Recognition of enamine deaminase RidA by an antibody Fv

The surface of enamine deaminase RidA from Chloroflexota that this antibody Fv covers is built from helices and neighboring loops, one of them near the N-terminus. It mixes aromatic side chains with polar and charged ones.

Target sequence: MIERINPFSFGAFGHYSQGIKIDLGVKTMVLVAGQLAINEDSSPFAPGDFTAQTHFIFERISTVLEASGATLEDVVKALVFITDASRYKEVSDVRNQYFEKARPASAVVEISDTIIEGCNVEIEVMAMIDNP

Starting Fv: VH: EVQLVESGGGLVQPGGSLRLSCAASGYFFDYHYHNWVRQAPGKGLEWVGRIYPYNGNTQYSGKFKGRFTISADTSKNTAYLQMNSLRAEDTAVYYCARNRDVDITSWHVWGQGTLVTVSS VL: DIQMTQSPSSLSASVGDRVTITCRSSQSISYDDGSNSLEWYQQKPGKAPKLLIYKASTLQSGVPSRFSGSGSGTDFTLTISSLQPEDFATYYCFQGYSKIFTFGQGTKVEIK

Modelled complex:
């Protein structure tokens, strides 16, 4: 069974879900779409502030996970995209705070831009939870 | 543990002022909306306003604009409600509530409230 | 401001009853994607409100499945399929569609 999760008060940008919950039997897998630091009105949050944007993104990720019955502690894989590798430490310091317990398999990749001007960080995650 | 604790309520005379505090713990205070909601005795819930501590942006119900001011101190993880020119009808329990994320609603974290009594 | 009108103002019911509470907004609170900015809160005497349902029909984590929400546009319903002793409380609907938030007047559910 596949369940689509859209917990935010405004809709997704385009034809995708913020989260996908897949019942695999003994475990459920939760896929979280790449999150951007984007305001309710689709404007970028805190352009150029990599630390603030990363906090914003992790709070969005946490919301999708909780609506799916998971938490950040359940994250097993993270992909982090940044527009400026010289700002890596600002992003990784925040990531390490949110992932203190989970310690997922992780990649950080420099990209030219995200799809939204002023959004400097994009993060997608996968979580795994035990079924009852 | 995610917690909100209100304080600063009490008895005040009409025309007086009072500052309420909402102390937050267990999360990154700057990056969540914080709301003030009040409830007069025997009455329903009434939204007062909100703040986003990262940038200090506020919004108020028009009923309270000009008399009540919401602020935040990010170094203390505390939101404030400054109430001026208090009237008897401002007697209420005042709650603070936090949204789940960067959305401004879905308040699943609430304090236990602080009582403000405005009487002579 | 968007006014939220609940019905009934109060009701008496027995454990095991199906309870239905309605909420009407003074204007549509639906977004273009069909989602609705309607929430339901439960409040017991002397306690802070508790979020039950958001986006009209999505249960908050930890809320029993006997609670359900439905509706769209201006007309919304909270249903408790089989009332339990811990469900005697006051219920509020809430809209966050406008930047100025409003609650319904409340519906008190009492034991018969």
């Amino acid at each position: 069974m596949i369940e689509r999760i859209n917990p935010f008060s405004f809709g997704a940008f385009g034809h995708y879900s913020q989260g996908i919950k897949i019942d695999l039997g003994v475990k459920t897998m939760v896929l979280v779409a790449g999150q951007l630091a984007i305001n309710e009105d689709s404007s970028p949050f805190a352009p150029g502030d990599f630390t603030a944007q990363t906090h914003f993104i992790f709070e969005r990720i946490s919301t999708v996970l909780e609506a799916s019955g998971a938490t950040l502690e359940d994250v097993v894989k993270a992909l982090v995209f940044i527009t400026d590798a010289s700002r890596y430490k600002e992003v990784s310091d925040v990531r390490n705070q949110y992932f203190e317990k989970a310690r997922p398999a992780s990649a950080v990749v420099e990209i030219s831009d995200t799809i939204i001007e002023g959004c400097n960080v994009e993060i997608e995650v996968m979580a795994m939870i035990d079924n009852p | 543990e995610v917690q909100l604790v209100e304080s600063g309520g009490g008895l005040v005379q009409p025309g007086g002022s009072l500052r309420l505090s909402c102390a937050a713990s267990g999360y990154f205070f700057d990056y969540h909306y914080h709301n003030w909601v009040r409830q007069a005795p025997g009455k329903g819930l009434e939204w007062v306003g909100r703040i986003y501590p990262y940038n200090g942006n506020t919004q108020y119900s028009g009923k309270f604009k000009g008399r009540f001011t919401i602020s935040a101190d990010t170094s203390k993880n505390t939101a404030y409600l400054q109430m001026n020119s208090l009237r008897a009808e401002d007697t209420a329990v005042y709650y603070c509530a936090r949204n789940r994320d960067v959305d401004i609603t879905s308040w699943h974290v609430w304090g236990q409230g602080t009582l403000v009594t405005v009487s002579s | 401001d968007i006014q939220m009108t609940q019905s009934p103002s109060s009701l008496s019911a027995s454990v095991g009853d199906r309870v239905t509470i309605t909420c009407r907004s003074s204007q549509s609170i639906s977004y273009d994607d069909g989602s609705n900015s309607l929430e339901w809160y439960q409040q017991k005497p002397g306690k802070a409100p508790k979020l039950l349902i958001y986006k009209a029909s999505t249960l908050q984590s930890g809320v029993p499945s006997r609670f359900s929400g439905s509706g769209s546009g201006t007309d919304f319903t909270l249903t408790i399929s089989s009332l339990q002793p811990e469900d005697f409380a006051t219920y509020y609907c809430f809209q966050g569609y406008s930047k100025i938030f409003t609650f319904g007047q409340g519906t008190k559910v009492e034991i018969k």

All structures and binding outcomes here are predictions from modeled interfaces, not measurements. Numbering runs sequentially along each chain, rather than by an antibody scheme. Binder residues are marked VH or VL, and unmarked residues belong to the target. Each candidate is compared with the parent sequence, the best design so far, and its mutations are carried forward only where stated.

(1) VH Y31Q/H32K alters CDR-H1, where the tyrosine packs against A52 and H55 and the histidine hydrogen-bonds to E59. For binding to the target, the pair is predicted to be strongly detrimental. No reliable binding arrangement emerges. Although lysine could pair with E59, flexible polar side chains probably replace the fitted rings poorly.

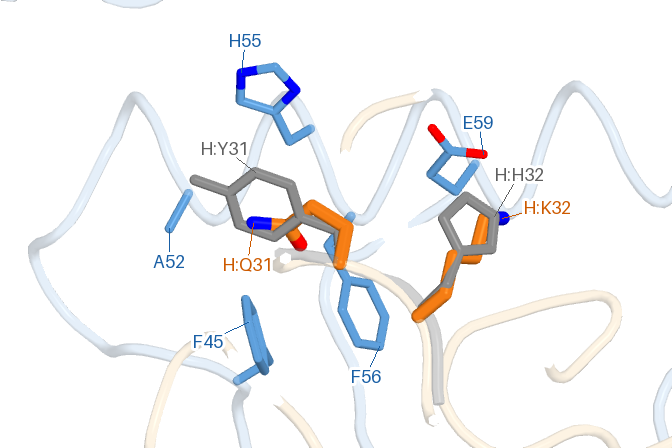
VH Y31Q/H32K laid onto the parent's pose, with old side chains gray, new ones orange, and target residues, including A52, H55 and E59, blue. The close-ups each come from a single predicted structure, whose polar contacts are dashed; only those that persist from model to model count as bonds in the text.

(2) VH F28G with VL Y54D removes a CDR-H1 ring resting on H55, Q97 and Y98 and a framework ring grazing P7 and A67. This candidate's affinity is estimated to be far lower than the parent's. The model cannot place it with confidence. Glycine offers no side chain for packing, a likely cost, though the new aspartate may contribute.

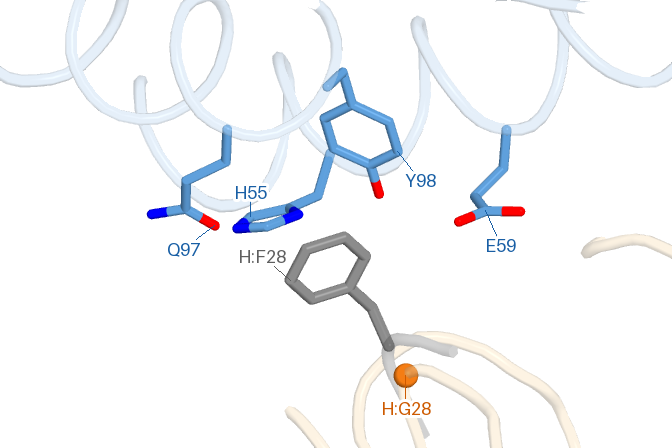
VH F28G with target H55, Q97 and Y98.

(3) VH F28M/R100G replaces the same phenylalanine and a CDR-H3 arginine that packs on T63 and forms a salt bridge with E66. According to the prediction, the Fv becomes much worse at holding the target. Its position is again uncertain. Methionine is nonpolar but not flat, and glycine cannot pair with an acid, so either could be responsible.

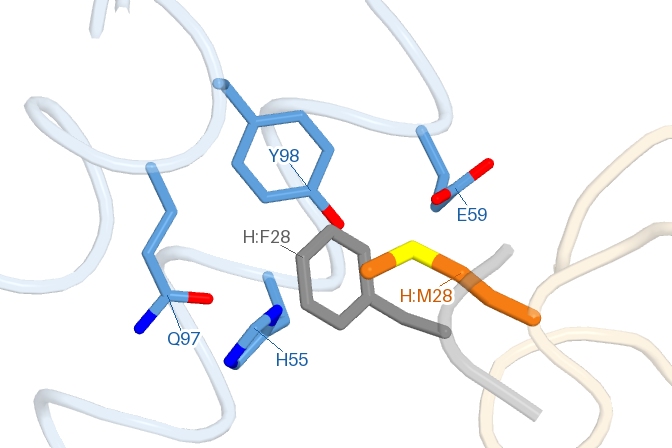
VH F28M with target H55, Q97 and Y98.

(4) VH F28W/D103G enlarges the ring facing H55, Q97 and Y98 and removes a CDR-H3 aspartate lying against F8. The computed effect on binding is severely detrimental. No dependable complex results. Tryptophan may be too bulky, or glycine may loosen the loop.

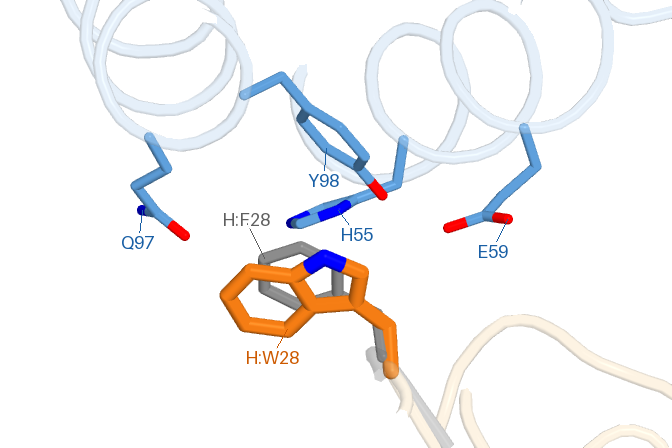
VH F28W with target H55, Q97 and Y98.

(5) VH D103F with VL K55L replaces that aspartate beside F8 and a CDR-L2 lysine hydrogen-bonded to the backbone of N6 and F8. The estimated affinity is close to the parent's, and the parent stays. The phenylalanine packs against F10, N39, E40 and F56, the leucine meets P7, and VH D101 gains contact with E59. New packing plausibly offsets the lost hydrogen bonds.

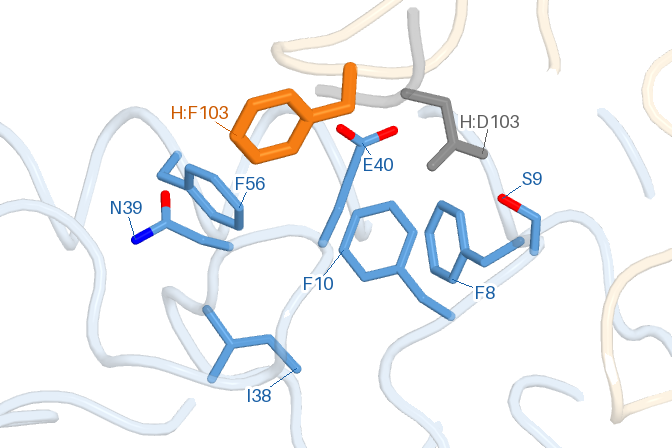
VH D103F with target F8, F10, N39, E40 and F56.

(6) VH Y33W/V102Q changes a tyrosine with no persistent target contact and a valine that rests on F56. The pair is predicted to make the Fv better at holding the target, and this candidate becomes the parent. The glutamine still rests on F56 and the tryptophan makes no lasting contact, so the contacts leave the gain unexplained.

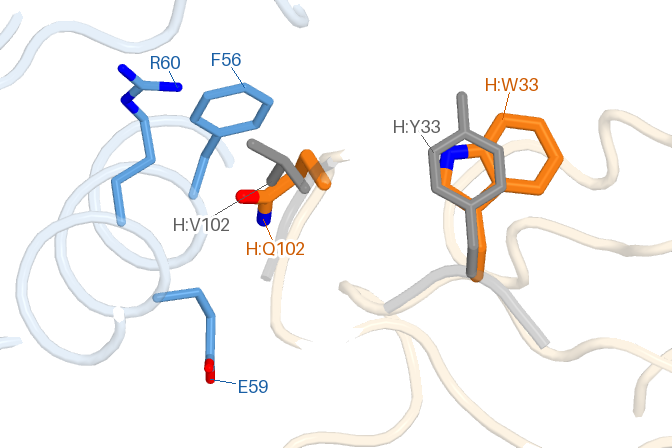
VH Y33W/V102Q with target F56, E59 and R60.

(7) VH Y52L with VL S35V replaces a CDR-H2 ring lying against F45 and a CDR-L1 serine hydrogen-bonded to the S9 backbone. For modeled binding, the combination is highly detrimental. No convincing placement is found. Leucine lacks an aromatic face and valine lacks a hydroxyl, and either loss could matter.

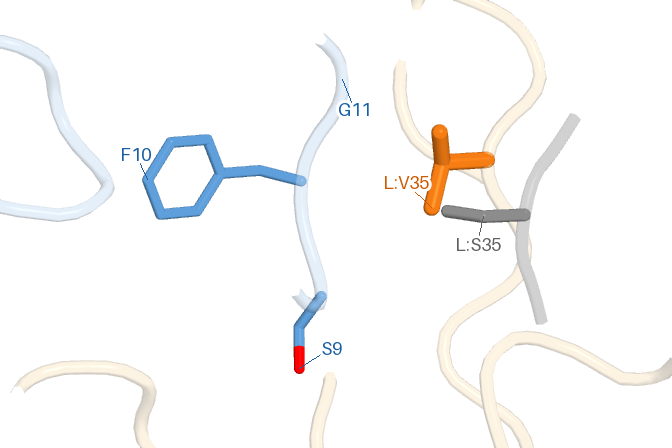
VL S35V with target S9, F10 and G11.

(8) VH Y31F/R100P/D103S changes the tyrosine on A52 and H55, the arginine on T63 and E66, and the aspartate, which now only brushes F8, S9 and F10. Affinity is estimated to fall far below the parent's. The phenylalanine keeps the tyrosine's packing and the serine hydrogen-bonds to R60, but proline merely skims E59. The E66 salt bridge disappears, as does one between VL K99 and E40. Lost charge pairing is a likely cause.

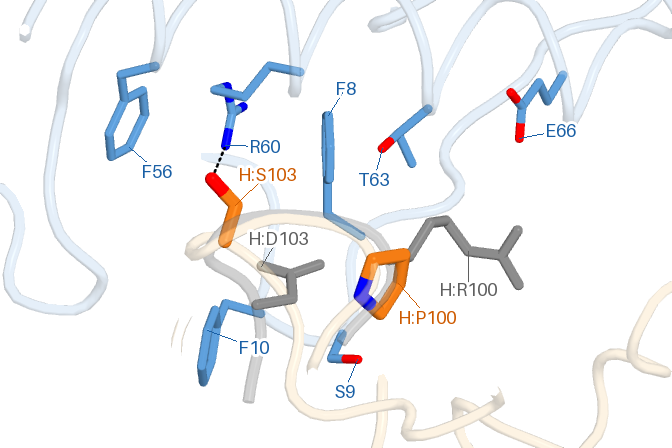
VH R100P/D103S with target F8, R60, T63 and E66.

(9) VH D30N/D103S/H108L changes an aspartate without stable target contact, the aspartate brushing F8, S9 and F10, and a histidine at the fringe of E66. According to the prediction, the Fv holds the target better, and all three mutations enter the parent. Only the serine makes a steady contact, again a hydrogen bond to R60. That bond may help, as may shedding negative charge opposite an acid-rich surface, but no mutation is tested alone.

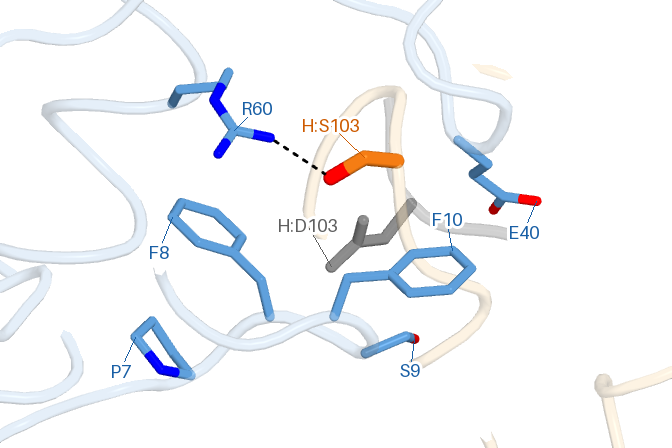
VH D103S with target F8, S9, F10 and R60.

(10) VH T105P/W107R alters two CDR-H3 residues, neither in regular contact with the target. For binding, the pair is predicted to be beneficial, and it is carried forward. The proline makes no steady contact and the new arginine only grazes E66, but their neighbors rearrange. VH R100 adds a salt bridge to E59, and VH Q102 hydrogen-bonds to R60 and the I38 backbone. Meanwhile, the hydrogen bonds from VH D101 to T63 and VH S103 to R60 are lost, along with VL Y54 packing on P7. The gain seems indirect, perhaps through a better loop shape.

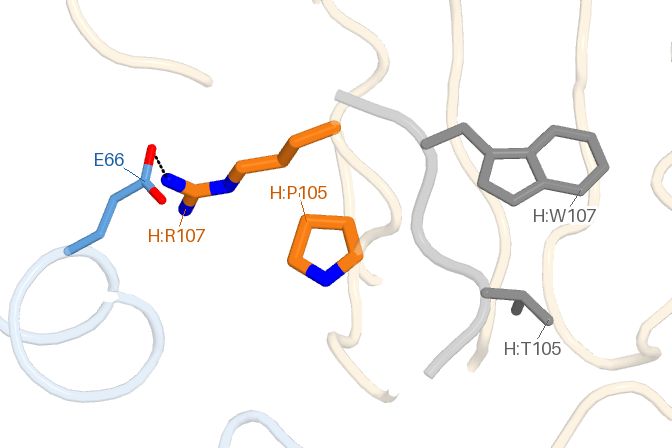
VH T105P/W107R with target E66.

(11) VL Y31F/K55N changes a CDR-L1 tyrosine packed against S9 and the lysine, now only lightly touching N6 and P7. This candidate's estimated affinity is lower than the parent's. The phenylalanine retains the S9 packing, while the asparagine has no steady partner. Such small contact changes do not clearly account for the decline.

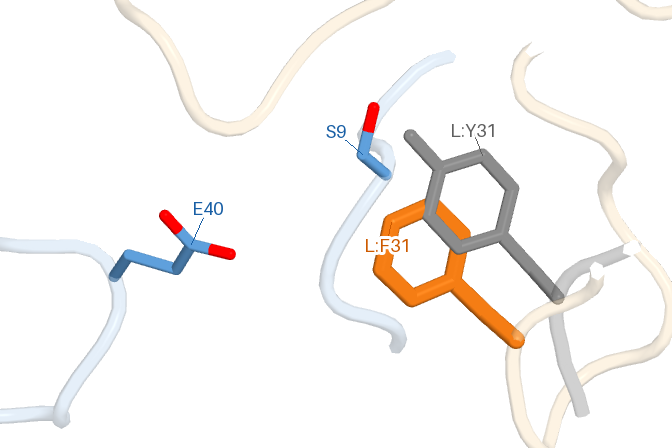
VL Y31F with target S9 and E40.

(12) VH Y52F/R100K makes conservative changes to the ring on F45 and the arginine bridging E59 and E66. The Fv is predicted to hold the target far less well. The ring still meets F45, but lysine pairs only with E66, and the binder shifts. VH Q102 loses its bonds to I38 and R60, and VH I104 its backbone bond to P7, while VH D101 and VH S103 regain their bonds to T63 and R60. Arginine's broad guanidinium probably spans the acids better, although the missing tyrosine hydroxyl may also count.

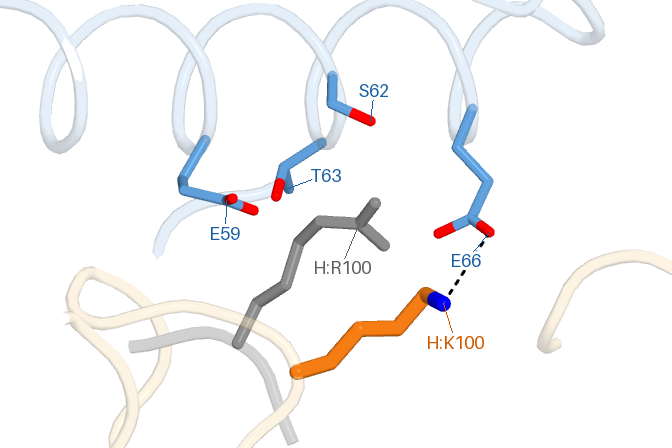
VH R100K with target E59, T63 and E66.

(13) VH H32I/Q102W/S103G replaces the histidine bonded to E59, the serine skimming P7 and T63, and the glutamine, which packs on F10, E40 and F56 and hydrogen-bonds to R60 and the backbone of S9 and I38. The modeled effect on binding is strongly detrimental. Isoleucine touches E59 without a hydrogen bond, and glycine makes only glancing contacts. Tryptophan packs on F8, F10, F56 and R60, with a backbone bond to T63, while VH I104 loses its hold on P7, F8 and S9. Bulk apparently fails to compensate for the disrupted polar network.

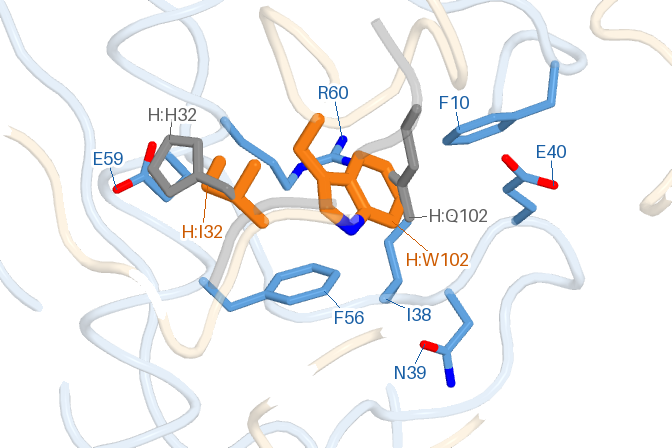
VH H32I/Q102W with target F10, F56, E59 and R60.

(14) VH Q102G/S103T removes that extensively bonded glutamine and adds a methyl group to the serine near P7 and T63. Affinity is estimated to be lower than the parent's. The threonine packs against E40, but the glycine has no lasting contact. Losing the glutamine's packing and hydrogen bonds is the likeliest reason.

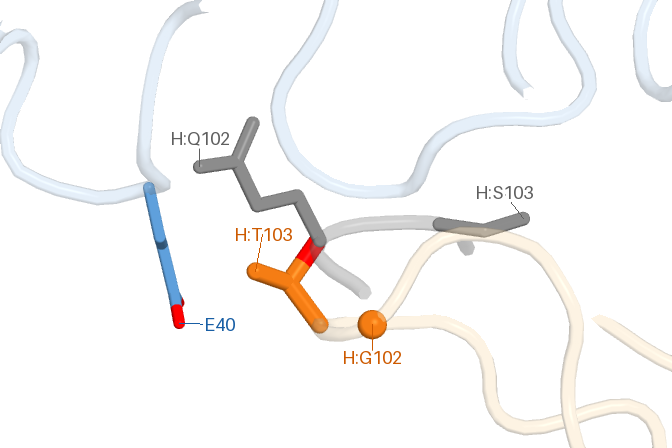
VH Q102G/S103T with target E40, the parent laid onto the new pose.

(15) VH F28Y/I104V changes the ring on H55, Q97 and Y98 and an isoleucine that packs on F8 and S9 and bonds backbone to backbone with P7. According to the prediction, the Fv is worse at holding the target. Tyrosine keeps the ring's partners, whereas valine packs on F8 and T63 and makes a backbone bond to S9. This altered fit against the N-terminal loop may be the cost, though the added hydroxyl cannot be excluded.

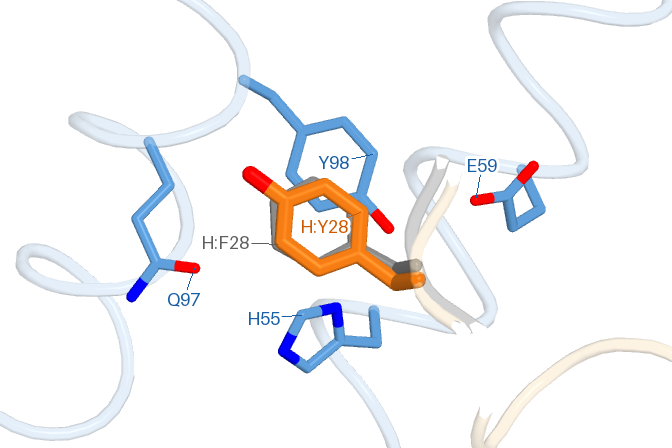
VH F28Y with target H55, Q97 and Y98.

The best design is candidate 10, which carries VH D30N/Y33W/V102Q/D103S/T105P/W107R/H108L and an unchanged VL. Its interface is modeled with confidence, and its predicted binding is far better than that of the starting Fv.

Final Fv: VH: EVQLVESGGGLVQPGGSLRLSCAASGYFFNYHWHNWVRQAPGKGLEWVGRIYPYNGNTQYSGKFKGRFTISADTSKNTAYLQMNSLRAEDTAVYYCARNRDQSIPSRLVWGQGTLVTVSS VL: DIQMTQSPSSLSASVGDRVTITCRSSQSISYDDGSNSLEWYQQKPGKAPKLLIYKASTLQSGVPSRFSGSGSGTDFTLTISSLQPEDFATYYCFQGYSKIFTFGQGTKVEIK

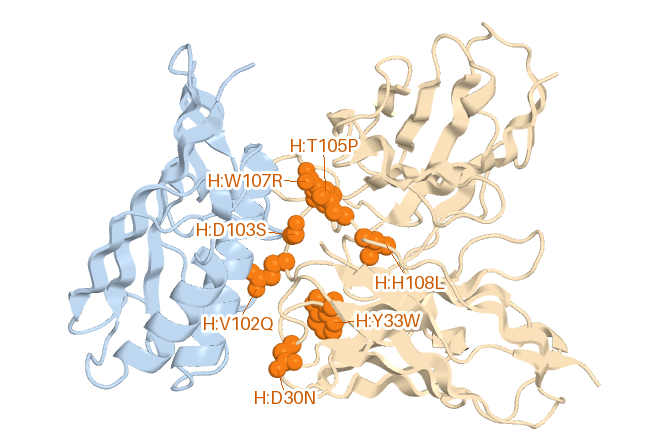
The final complex, with the target pale blue, the binder pale orange, and side chains that differ from the start as orange spheres.

On this target, the predictions favor binder rings against the helices and the adjoining loop: VH F28 on H55, Q97 and Y98, VH Y31 on A52 and H55, VH Y52 on F45, and VH Y54, never varied, on F45, A46 and A52 with a hydrogen bond to D49. For the acidic helix face, they favor a hydrogen-bonding histidine at VH 32 and an arginine at VH 100 that reaches both E59 and E66. Glutamine at VH 102 combines packing on F10 and F56 with bonds to I38 and R60, while VH I104 and VL Y31 cover the N-terminal loop.

Because mutations come in groups, these preferences are inferences. The predictions disfavor replacing the contact rings, exchanging VH R100 even for lysine, and putting glycine or tryptophan at VH 102. They favor exploring positions just outside the contacts, where changes may help the CDR-H3 loop present its polar groups.